A proline set in a strand, with hydrophobic neighbours and acidic residues nearby, marked the site studied here on a bacterial PilZ domain-containing protein. The binder was an antibody Fv. All structures and binding effects below were inferred by computation, and none was observed.

Target sequence: MTQEKRKHRRFEMELPVTLRAHGKLIPAATLDISLGGICLLTDLQHEIKNGPVEVVVDLNSDLRDVSLKGKVLRSQNSIEKKVAIEFNAPSSGLKNLKTFLSRK

Starting Fv: VH: QVQLVQSGAEMKKPGSSVKVSCKASGGLFGVHEYDWVRQAPGQGLEWMGGIIPQTGITKYAEKFQGRLTITADRATNTAYMELSSLRFEDTAIYYCARRSLIRRKGYNLDYWGQGTLVTVSS VL: DIVMTQSPLSLPVTPGEPASISCRSNQSLLHSNGLNYLNWYLQRPGQSPQVLIYFASYRAPGVPDRFSGSGSGTDFTLKISRVEAEDVGVYYCMQTLQTPLTFGPGTKVDIK

Residues are numbered sequentially along each chain. HC and LC denote the binder's heavy and light chains, and residues without either prefix belong to the target. Each variant was built on, and compared with, the best design so far, termed the incumbent.

The interface of HC L28V+R104L was predicted to be worse than that of the starting design. HC L28, in CDR-H1, had rested against E14, L15, P16 and A29, while HC R104, in CDR-H3, had hydrogen-bonded to the backbone of T42, I79 and E80. Valine has less reach and a leucine side chain cannot donate those bonds, but the variant could not be placed reliably and neither change was isolated.

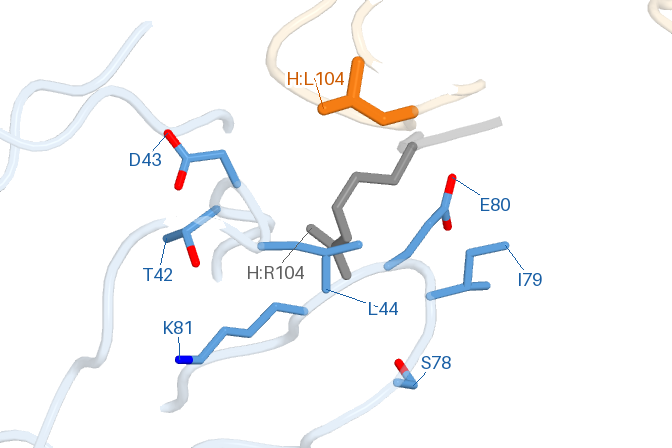
HC R104L is shown near T42, I79 and E80, with the old side chain gray, the new one orange and target residues blue. Only one of the repeated predictions is pictured each time, with dashes for its possible hydrogen bonds; a bond that most other predictions lack is treated as absent in the text.

With HC V31K+T55Q, modelled target engagement was greatly reduced. HC V31 had lain against P16 and A28, and HC T55 against L25 and P27. No dependable pose emerged, though long polar side chains would plausibly suit these nonpolar surfaces poorly.

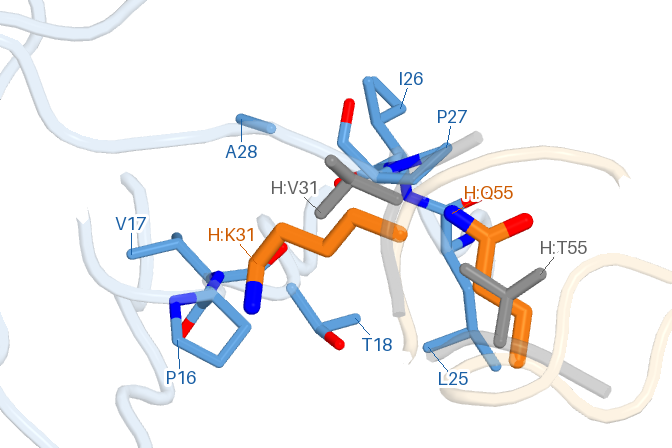
HC V31K+T55Q is overlaid on the earlier pose, beside P16, L25, P27 and A28.

HC R103F gave a binder predicted to be severely impaired. This CDR-H3 arginine had touched L41 and formed a salt bridge with E80. Phenylalanine offers no charge to that acidic neighbourhood, a possible reason why the variant found no settled position.

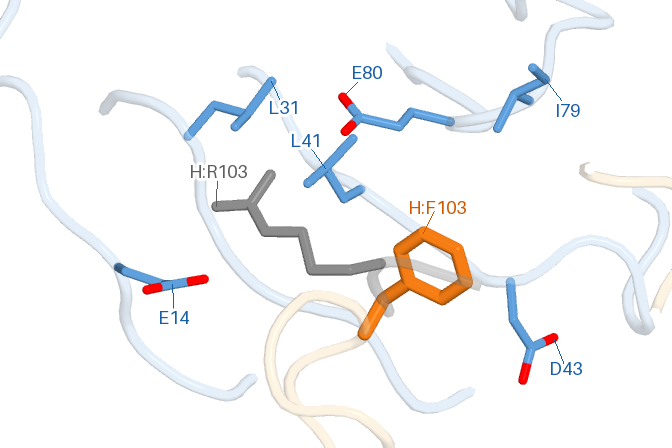
HC R103F is shown with E14, L41 and E80.

HC Q54K underperformed the incumbent in predicted binding. The CDR-H2 glutamine had covered P16 and V17 and hydrogen-bonded to T18. The new contacts were unresolved, but a charged tip may have been awkward against this largely nonpolar strand.

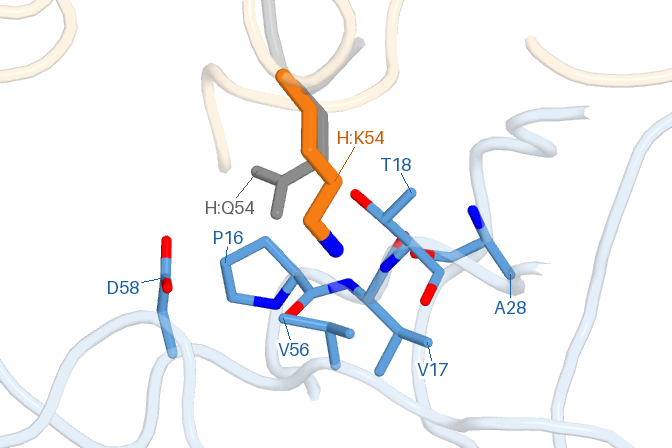
HC Q54K is overlaid on the earlier pose, near P16, V17 and T18.

The computed interface of HC I52V was much worse than the incumbent's. HC I52, also in CDR-H2, had touched only P27, and with valine the binding mode became uncertain. So large a loss from one methyl group suggested a close fit against the proline ring.

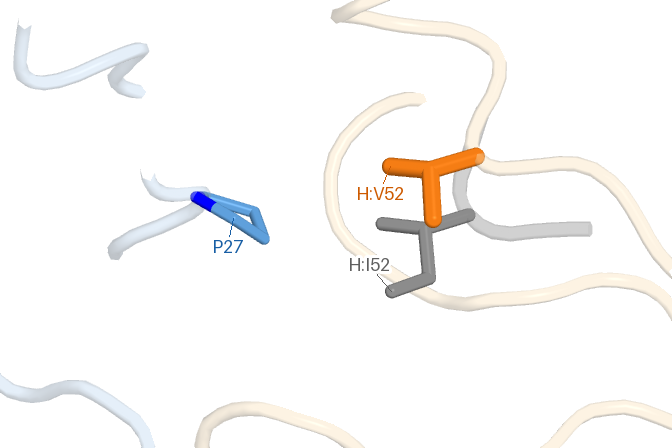
HC I52V is shown next to P27.

HC L28G+R104L sharply reduced predicted engagement and left no trustworthy pose. It shared the loss of the HC R104 hydrogen bonds with HC L28V+R104L, yet fared worse. In that background, glycine was therefore the costlier residue at HC position 28, perhaps because it left P16 uncovered or loosened the loop.

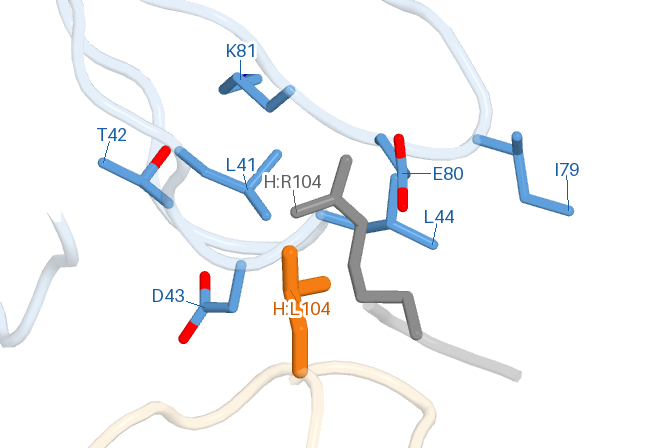
HC R104L is shown among T42, L44, I79 and E80.

For HC Q54T, the computed verdict was a greatly weakened binder. Its placement was unclear, but the short, polar threonine may have been unable either to reproduce the glutamine's bond to T18 or to cover P16 and V17.

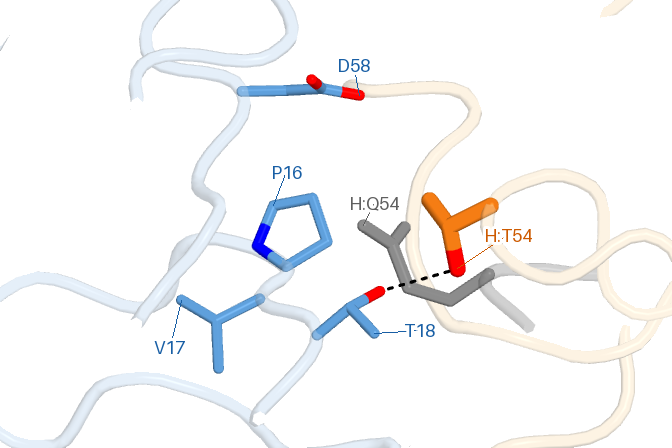
HC Q54T is shown facing P16, V17 and T18.

HC I102P+R103T was predicted to bind less well than the incumbent. HC I102 had nestled among A28, A29, L41 and T42, next to the salt bridge from HC R103 to E80. Proline constrains the backbone and threonine removes the charge, but without a firm model their effects could not be separated.

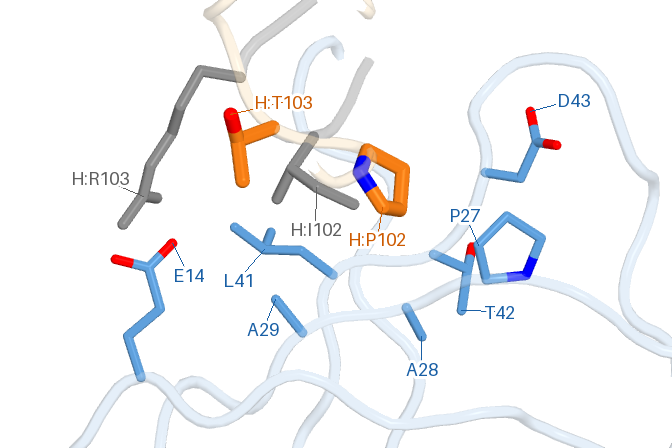
HC I102P+R103T is shown with A28, A29, L41 and T42.

HC Q54W produced a far poorer modelled interface. No convincing arrangement replaced the glutamine's contacts with P16, V17 and T18. Tryptophan is hydrophobic enough for this strand, so its bulk was the likelier obstacle.

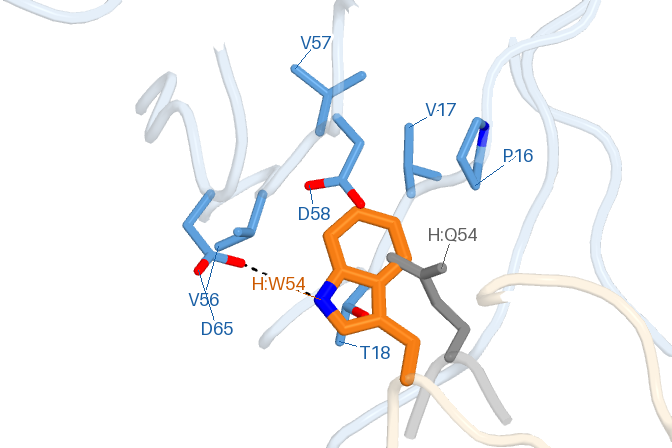
HC Q54W is shown near P16, V17, T18 and D58.

Under HC Q54S+Y107R, computed engagement fell steeply. Serine shortened the side chain facing P16, and arginine replaced a CDR-H3 tyrosine that had both leaned on D43 and hydrogen-bonded to it. Arginine might in principle pair with that aspartate, but the pose was indeterminate, and either change could have been responsible.

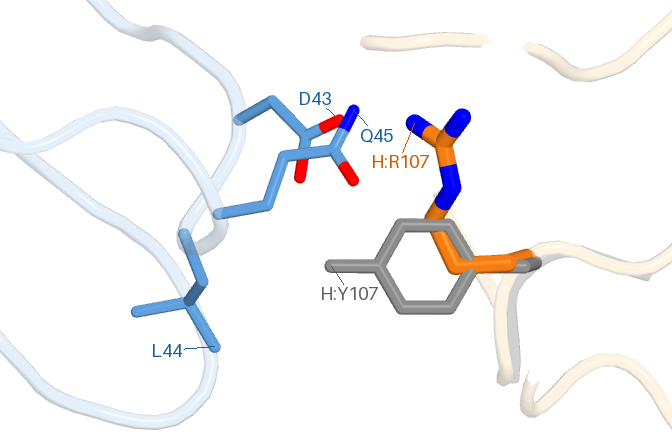
HC Y107R is overlaid on the earlier pose, beside D43, L44 and Q45.

HC Q54I+S100T yielded a binder predicted to be greatly improved, and it became the incumbent. Where glutamine had touched P16 and V17, HC I54 bridged P16 and P27 and held T18 through a backbone hydrogen bond. HC T55 gained contact with T18, and LC Y37 with Q45. A medium-sized hydrocarbon plausibly fitted between the prolines better than the polar, charged or bulky alternatives. HC position 100 made no steady target contact before or after, but an indirect contribution through CDR-H3 could not be excluded.

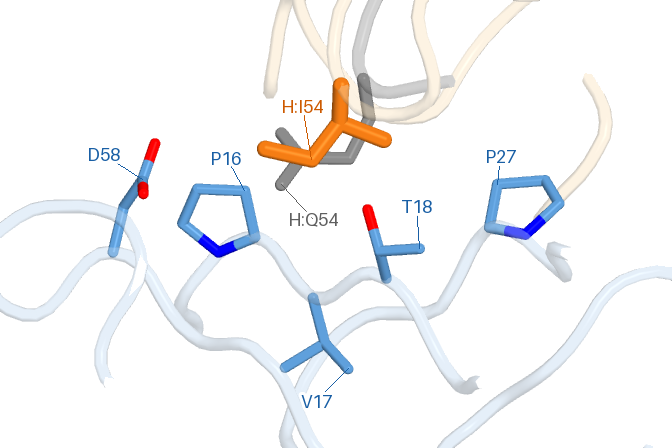
HC Q54I is shown with P16, V17, T18 and P27.

HC R103F, made on this new background, fell far short of the incumbent in predicted binding. The arginine had by now paired with E14. Phenylalanine kept the contact with L41 but lost the salt bridge, and the contacts of LC Y37 with Q45 and LC F55 with L44 also disappeared. The effect thus seemed to extend to the seating of the light chain.

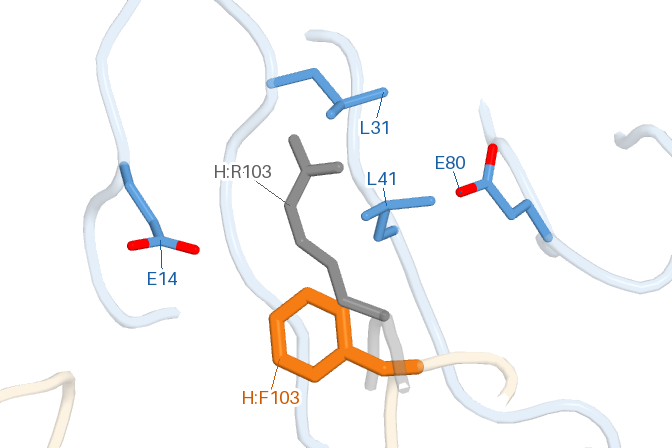
HC R103F is shown beside E14, L31, L41 and E80.

The interface of the variant combining HC I54T with LC F55Y was computed to be much worse than the incumbent's. Threonine put a hydroxyl at the position spanning P16 and P27, and tyrosine added another to the CDR-L2 ring that had lain on L44 and I79. The complex was poorly defined. The earlier result for HC Q54T made threonine a suspect, but the tyrosine was never tested alone.

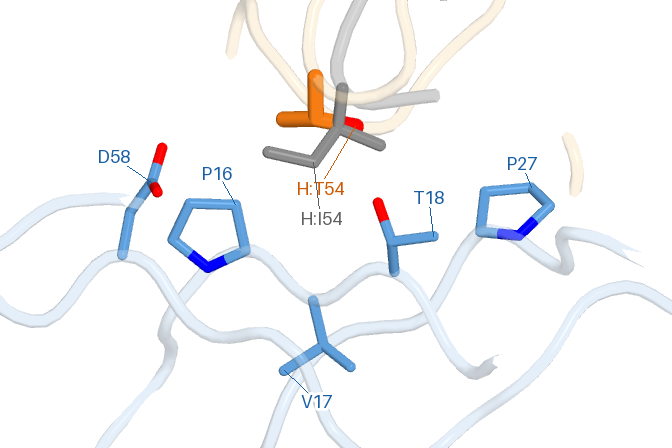
HC I54T is overlaid on the earlier pose, near P16, T18 and P27.

HC L109I improved predicted engagement and was carried forward. Neither leucine nor isoleucine at this CDR-H3 position touched the target steadily, so the branched side chain presumably acted by reshaping the loop. HC I102 gained D43, HC R103 moved from E14 and L41 to L44 and I79, and LC F55 lost I79. These exchanges did not by themselves explain the gain, but they indicated that the salt bridge from HC R103 to E14 was dispensable.

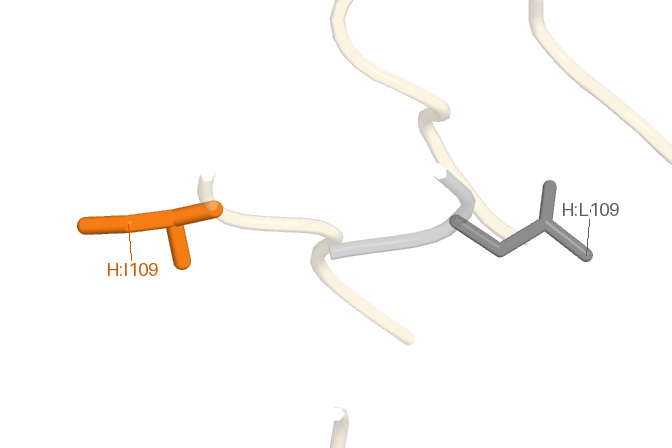
HC L109I is shown with the old binder overlaid on the new pose and no target residue near enough to draw.

HC T55K combined with LC L97I was predicted to be a heavily impaired binder. HC T55 had fitted against T18, L25 and P27, and LC L97, in CDR-L3, had made a backbone hydrogen bond to Q45. The variant could not be positioned with confidence. As with the earlier glutamine, a long side chain at HC position 55 may have crowded the strand, although neither replacement was isolated.

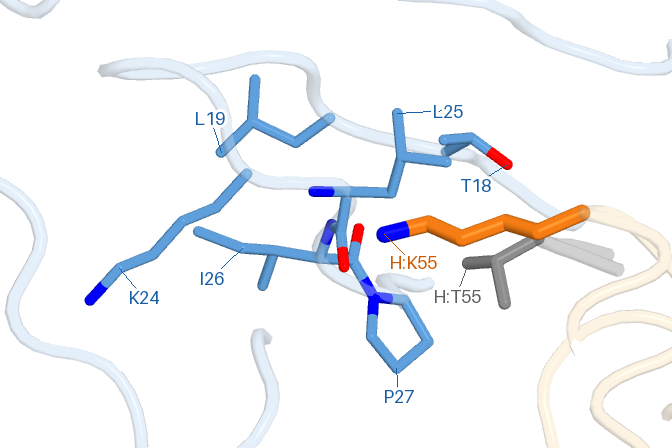
HC T55K is overlaid on the earlier pose, beside T18, L25 and P27.

The best design overall carried HC Q54I+S100T+L109I. It was predicted to bind far better than the starting Fv, with a confidently modelled interface.

Final Fv: VH: QVQLVQSGAEMKKPGSSVKVSCKASGGLFGVHEYDWVRQAPGQGLEWMGGIIPITGITKYAEKFQGRLTITADRATNTAYMELSSLRFEDTAIYYCARRTLIRRKGYNIDYWGQGTLVTVSS VL: DIVMTQSPLSLPVTPGEPASISCRSNQSLLHSNGLNYLNWYLQRPGQSPQVLIYFASYRAPGVPDRFSGSGSGTDFTLKISRVEAEDVGVYYCMQTLQTPLTFGPGTKVDIK

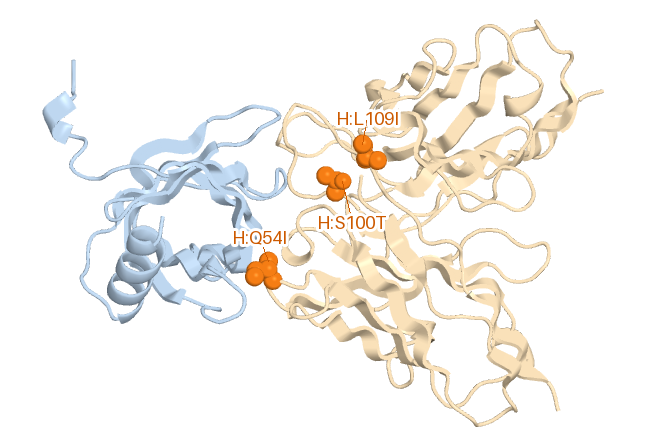
The final complex is shown with the target pale blue, the binder pale orange and the side chains that differ from the start as orange spheres.

Taken together, the predictions favored close, mostly nonpolar coverage of the target's two prolines. HC L28 and HC V31 lay on P16, HC I52 and the small HC T55 on P27, and HC I54 spanned both. At the other end of the site, the favored design had HC I102 against L41, T42 and D43, arginine at HC position 103 along L44 and I79, and HC R104 now paired with E14. Framework HC R74 formed salt bridges with D58 and D65 despite the nearby R64, though it was never varied. The light chain gathered around L44 and Q45, and isoleucine at HC position 109 helped without direct contact.

The predictions disfavored valine at HC position 52, lysine, threonine or tryptophan at HC position 54, and phenylalanine at HC position 103. Less certainly, since these changes came in pairs, they also argued against shrinking HC L28, removing HC R104 or placing long polar side chains at HC positions 31 and 55.